# Designing a minibinder against Bifidobacterium BHAP_0762

The target, UPF0102 protein BHAP_0762 (possibly one domain of it): MNDVPPDQLTLQELYDAIADYTLPPAMLGVLGEHIAARWLEEHGYTVISRNWHSRFGELDLVVMNADRRLIFVEVKTRRSTRFGIPQESVTARKQANLKRTVAYWFMEPEHRIPHIGTRFDVIAILAPIGMEPTVNHIEGAF

The starting 76-residue minibinder: SSEEAERELAREIAFLVLEKGEETGEVEQAFRALVQFLDGQGNIAVYREGLREAVDELREQGKDEAAEILRRILEE

This is the structural model for those sequences.
């Protein structure tokens, strides 16, 4: 498992990896994003883009649903609820920044994909050590 | 206000999109993608007003071709 890239793991193998107490803290978000991508694929979405970076911000995932809507997904991963449940809402400042970043994402020629519209979603993952993570998909978060 | 912020966002994004469009040589396609995206958000009138402000600013900066491209798209 330590030698296998996350993109080659099944969803269950990702769940096992993120629950492992030896997982470096820096990998928590990485595995959370892989879980979200694989979870979405199992729920009928097609992954278009992963970890896209620009000088204005980052897009964790871009996916397309069966109706051909492009969905920009923010992935939030935590170990515990000690400081509350993972934030499902997105602040107005983050919303503006995400819209700026999405506009820039569309400027890449390969991202000018026919679609019927867009949506912003959140996937909130609660991933306690030693337990199966909980995946909460919030459609149309803003 | 929220509407002022959204109008300003649209105006700002138009300049960012132009910058990228000039790098790729695809200014019209970049503006069309921007307008399609913003039209899909709530507050369509507010975002379009911000884009019209961008047209005016582009003309003031001497970027007449870009301004005309965006103006035409907005009038479609």
């Amino acid at each position: 498992m330590n030698d296998v890239p996350p993109d080659q793991l099944t969803l269950q193998e990702l769940y096992d990896a993120i629950a492992d107490y030896t997982l470096p803290p820096a990998m928590l978000g990485v595995l959370g994003e892989h879980i979200a991508a694989r979870w979405l694929e199992e729920h009928g979405y097609t992954v278009i883009s992963r970890n896209w970076h620009s000088r204005f911000g980052e897009l964790d995932l871009v996916v397309m649903n069966a109706d051909r809507r492009l969905i920009f997904v923010e992935v939030k991963t935590r170990r515990s609820t000690r400081f509350g449940i993972p934030q499902e809402s997105v602040t107005a400042r983050k919303q503006a920044n995400l819209k700026r970043t999405v506009a820039y994402w569309f400027m890449e020629p390969e991202h000018r994909i026919p679609h019927i519209g867009t949506r912003f979603d959140v996937i909130a993952i609660l991933a306690p050590i030693g337990m199966e993570p909980t995946v909460n998909h919030i459609e149309g978060a803003f | 206000s929220s509407e002022e912020a959204e109008r300003e966002l649209a105006r700002e994004i138009a300049f960012l999109v132009l910058e990228k469009g000039e790098e790729t040589g695809e200014v019209e396609q970049a503006f069309r993608a921007l307008v399609q995206f913003l039209d899909g958000q709530g507050n369509i009138a507010v975002y379009r007003e911000g884009l019209r402000e961008a047209v005016d600013e582009l003309r003031e900066q001497g970027k007449d071709e870009a301004a005309e491209i965006l103006r035409r798209i907005l009038e479609e």

The site centers on a target helix running through Ala96, Lys99, Arg100, Ala103, Tyr104 and Met107. Beside it lie Thr118 and Phe120 on a strand, and loops bearing Arg55, Phe56, Arg112 and His115. Binder residues named here are all numbered below 50, and target residues above 50.

All structures and binding changes are computed, with none measured in the lab. Each variant is built from, and compared with, the best design so far: the incumbent.

## Along the target helix

The first variant puts threonine in place of Gln36, which grazes the target's His115, and phenylalanine in place of Tyr47, which hydrogen-bonds to Lys99. It is predicted to weaken binding sharply. Both new residues only brush those partners. Losing the tyrosine hydroxyl may matter, though the mutations are not separated.

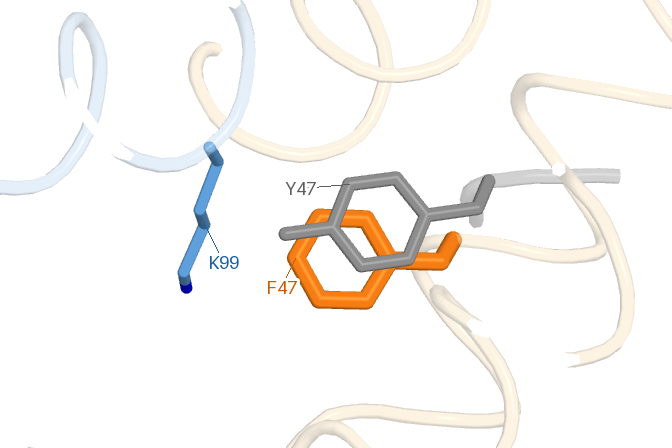
Phenylalanine in place of Tyr47 near Lys99, with the old side chain gray, the new one orange and target residues blue. The close-ups each come from a single predicted structure, whose polar contacts are dashed; some don't hold up in repeat predictions, and the text doesn't count them.

Next, valine goes in place of both Ile13, which rests on Arg100 and Ala103, and Lys20, which lies against Tyr104 and Met107 and pairs with Glu108. Predicted binding weakens greatly. Val13 no longer reaches Ala103 and Val20 cannot form the salt bridge; either loss could contribute.

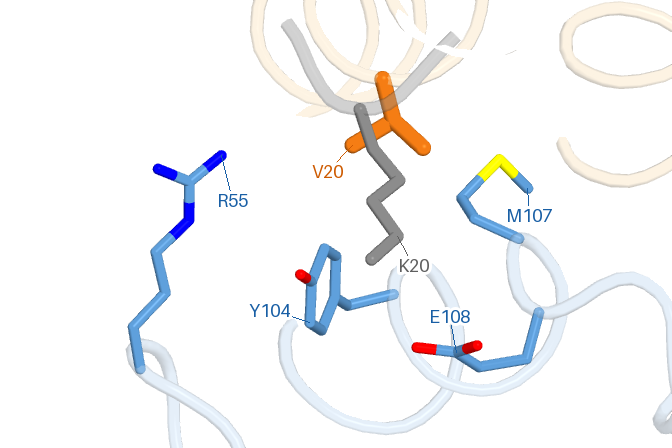
Valine in place of Lys20, with the target's Arg55, Tyr104, Met107 and Glu108.

The binder's Val17 sits against Met107. Phenylalanine in its place is predicted to weaken binding severely, leaving no reliable bound arrangement. The ring probably needs more room than this spot offers.

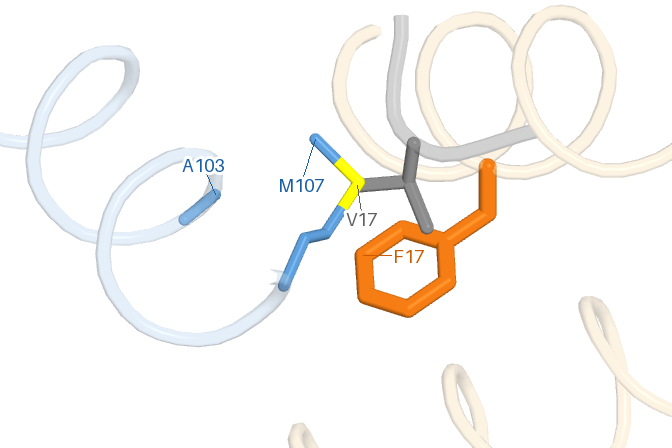
Phenylalanine in place of Val17, beside the target's Ala103 and Met107.

Phe37 nestles among the target's Lys99, Val102, Ala103, Phe106, Thr118 and Phe120. With tryptophan in its place, predicted binding is far weaker and the placement becomes uncertain. This largely nonpolar pocket may be too tight for a double ring.

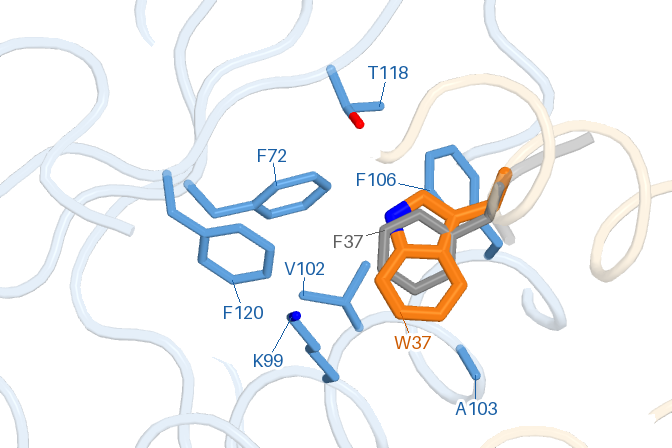
Tryptophan in place of Phe37, among target residues including Val102, Phe106 and Phe120.

Valine in place of Leu9, which contacts Ala96, Lys99 and Arg100, is predicted to weaken binding heavily. No dependable complex emerges. Valine is shorter and less suited to a helix, so it may fail to cover this patch.

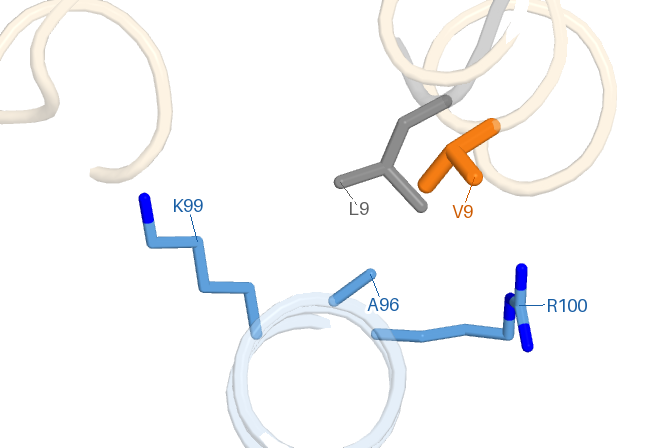
Valine in place of Leu9, with the target's Ala96, Lys99 and Arg100.

Another variant has alanine in place of Ile13, the neighbor of Arg100 and Ala103, and glutamate in place of Lys20, the partner of Glu108. The pair is predicted to weaken binding drastically, and the binder's position is unresolved. Alanine removes nonpolar bulk, while glutamate could repel Glu108.

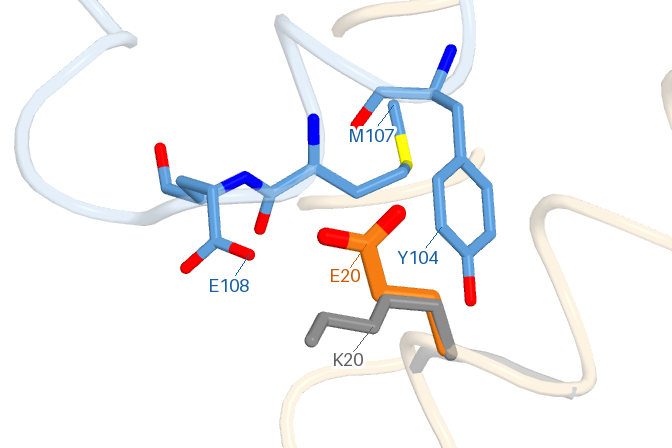
Glutamate in place of Lys20, overlaid on the earlier pose near the target's Tyr104, Met107 and Glu108.

Lysine in place of Leu9, again facing Ala96, Lys99 and Arg100, brings a large predicted weakening, with no trustworthy pose. Leucine can lie along the hydrocarbon stems of these basic residues, whereas lysine brings a like charge that they probably repel.

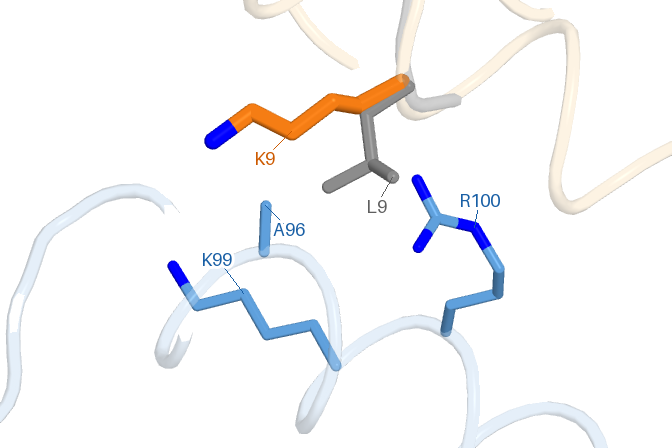
Lysine in place of Leu9, overlaid on the earlier pose by the target's Ala96, Lys99 and Arg100.

## Around Phe56 and Tyr104

Isoleucine goes in place of Leu16, which touches Phe56 and Arg100, and tryptophan in place of Lys20, which meets Tyr104, Met107 and Glu108. This variant is predicted to weaken binding. Both positions keep their packing partners and the binder's Gln29 gains a hydrogen bond to Arg112, but the Glu108 salt bridge disappears, a plausible cost.

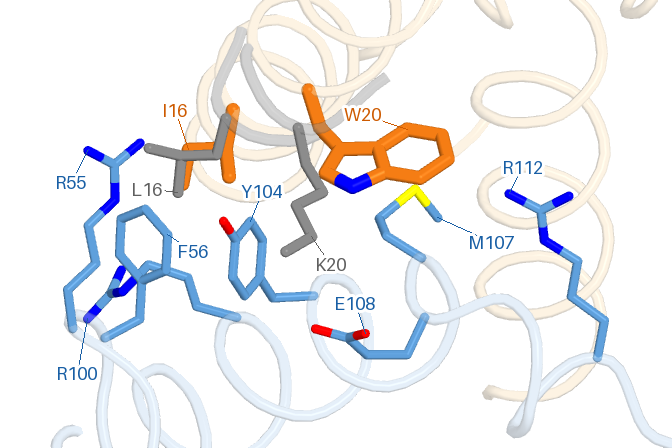
Isoleucine in place of Leu16 and tryptophan in place of Lys20, near the target's Phe56, Tyr104 and Glu108.

Phenylalanine in place of Leu16, over Phe56 and Arg100, comes with aspartate in place of Glu26, which forms a salt bridge with Arg112. Together they are predicted to strengthen binding, and this variant becomes the incumbent. Phe16 additionally reaches Ala103 and Tyr104, while Asp26 keeps the bridge. Wider coverage or the shorter acid could be responsible.

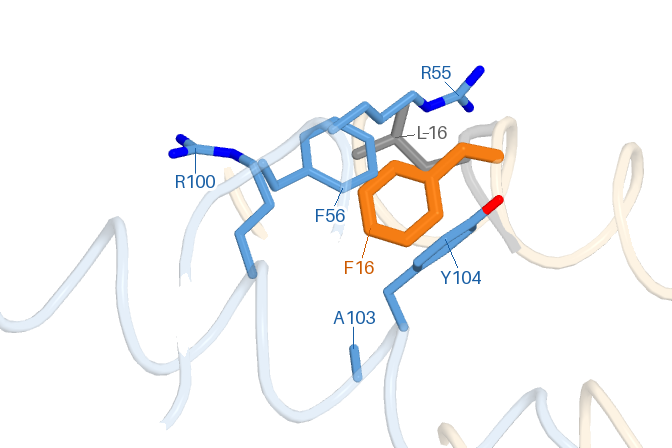
Phenylalanine in place of Leu16, with the target's Phe56, Arg100, Ala103 and Tyr104.

## The strand edge and the helix beside it

Gly40 has no lasting contact with the target. Serine in its place is predicted to strengthen binding and is carried forward. Ser40 touches Thr118 and hydrogen-bonds to it, suggesting that a small hydroxyl side chain suits this polar strand edge.

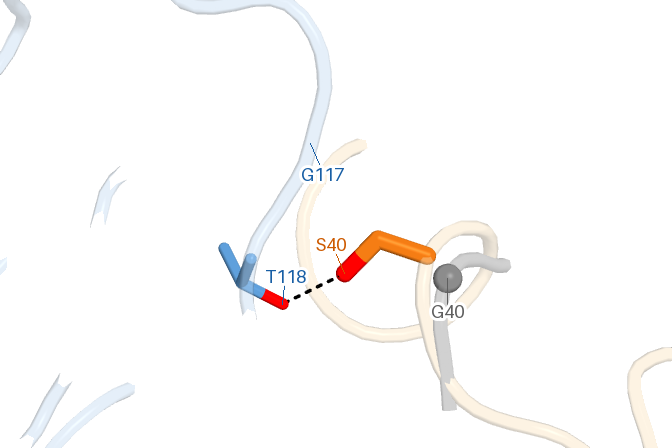
Serine in place of Gly40, next to the target's Gly117 and Thr118.

The next variant has leucine in place of Ile13, against Arg100 and Ala103, and isoleucine in place of Ala33, which skims Phe106 and Met107. Predicted binding weakens. Leu13 keeps its partners and Ile33 makes fuller contact, but Gln36 loses a hydrogen bond to His115 and Phe37 leaves Ala103. Added bulk at 33 may displace the binder's second helix.

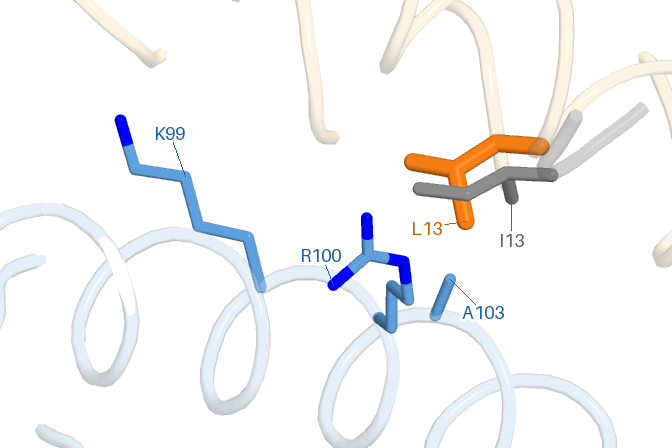
Leucine in place of Ile13, with the target's Lys99, Arg100 and Ala103.

Phenylalanine in place of Ser40, the hydrogen-bond partner of Thr118, is predicted to weaken binding substantially. The ring lies against His115, Ile116 and Gly117 instead, and both the bond from position 40 and Gln36's bond to His115 vanish. Nonpolar contact seems a poor substitute here.

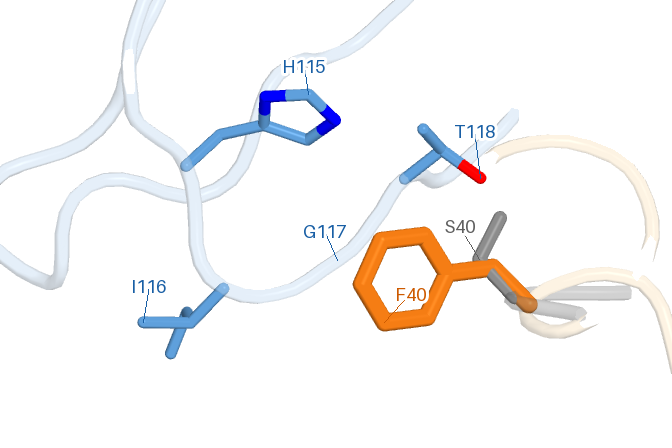
Phenylalanine in place of Ser40, along the target's His115 through Thr118.

## Across the binder's helices

Leucine returns in place of Phe16, now touching Phe56 and Arg100, alongside alanine in place of Ile44, which has no steady target contact. The combination is predicted to strengthen binding and becomes the incumbent. Leu16 meets Phe56 and Tyr104, while Ala44 stays off the target. Elsewhere, Ala30 reaches Met107, Ser40 adds a bond to the Thr118 backbone, and Ile13 and Phe37 leave Ala103. The binder may seat differently, but neither mutation can be credited alone.

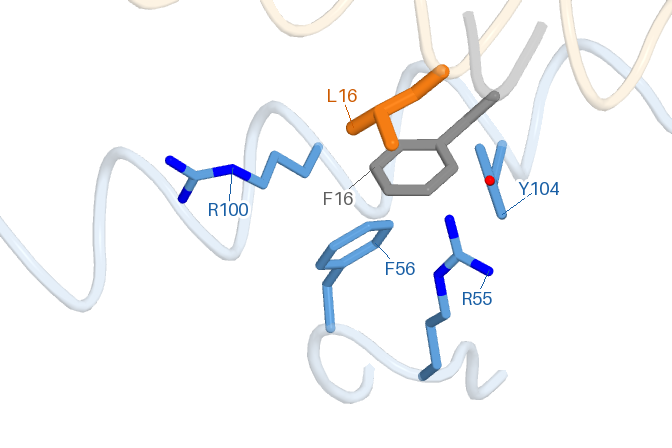
Leucine in place of Phe16, with the target's Arg55, Phe56, Arg100 and Tyr104.

Glutamine goes in place of Leu9, on Ala96, Lys99 and Arg100, and methionine in place of Gln36, which hydrogen-bonds to His115. A steep weakening of binding is predicted. Gln9 bonds to the Ala96 backbone but leaves Lys99 and Arg100, and Met36 touches His115 without a hydrogen bond. This fits a preference for leucine at 9, although both mutations may contribute.

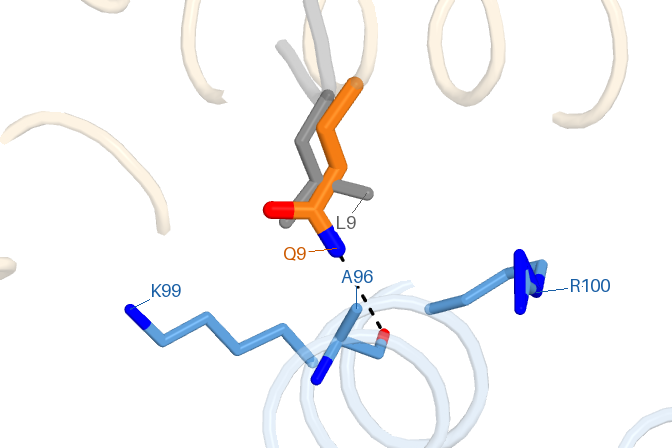
Glutamine in place of Leu9, with the target's Ala96, Lys99 and Arg100.

Glu19 only grazes Arg55 and Tyr104 in the incumbent. Aspartate in its place is predicted to leave binding about the same and is not kept. Asp19 makes no steady contact, so there was probably little to lose.

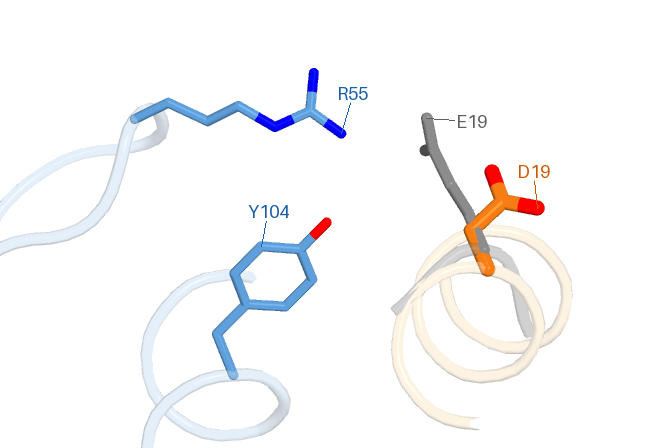
Aspartate in place of Glu19, near the target's Arg55 and Tyr104.

Leucine in place of Ile13, which now contacts only Arg100, is paired with histidine in place of Gln36, the partner of His115. Predicted binding is essentially unchanged, so the incumbent stays. Leu13 still meets Arg100, and His36 bonds to His115, including its backbone. Each appears to preserve its predecessor's role.

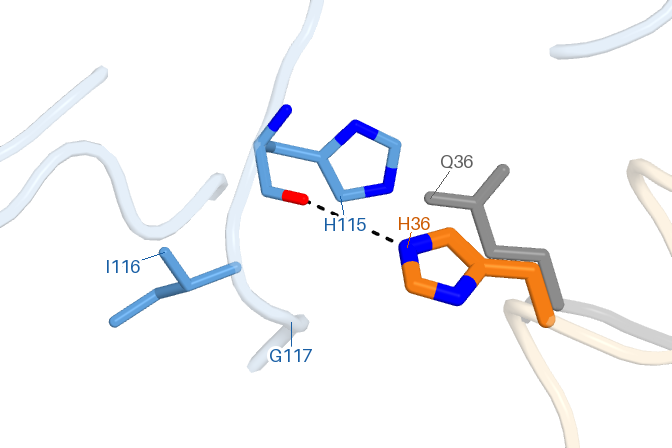
Histidine in place of Gln36, beside the target's His115, Ile116 and Gly117.

Glutamine goes in place of Leu34, which brushes Ala103, and isoleucine in place of Phe37, in the pocket lined by Val102, Phe106 and Phe120. The pair is predicted to weaken binding severely, with no credible complex. Isoleucine may underfill the pocket, and polar Gln34 could disturb the binder's own packing.

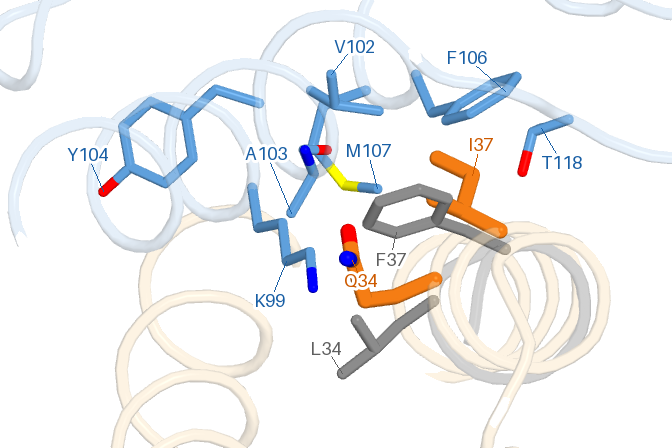
Glutamine in place of Leu34 and isoleucine in place of Phe37, overlaid on the earlier pose near the target's Val102, Ala103 and Phe106.

## The resulting interface

The best design overall has aspartate in place of Glu26, serine in place of Gly40 and alanine in place of Ile44. It is predicted to bind far more strongly than the start, with a confidently modelled interface.

Its sequence: SSEEAERELAREIAFLVLEKGEETGDVEQAFRALVQFLDSQGNAAVYREGLREAVDELREQGKDEAAEILRRILEE

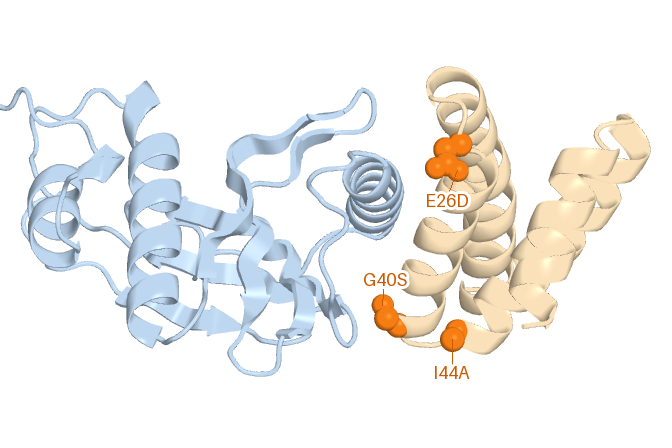
The final complex, with the target pale blue, the binder pale orange and side chains that differ from the start as orange spheres.

The predictions favor closely fitted nonpolar side chains along the target helix: Leu9 across Ala96, Lys99 and Arg100, Val17 against Met107, and Phe37 in the pocket between helix and strand. Isoleucine or leucine appears acceptable at 13, and leucine or phenylalanine at 16.

At the edges they favor polar partners, most clearly Ser40 for Thr118. Glutamine or histidine at 36 for His115, Tyr47 for Lys99 and Lys20 near Glu108 look worth keeping, though that evidence comes from paired mutations. The best design also retains Glu12's salt bridge to Arg100.

The predictions argue against larger rings at 17 or 37, a bulky aromatic at 40, and a shorter or positively charged residue at 9. Shrinking 13 or enlarging 33 also looks risky.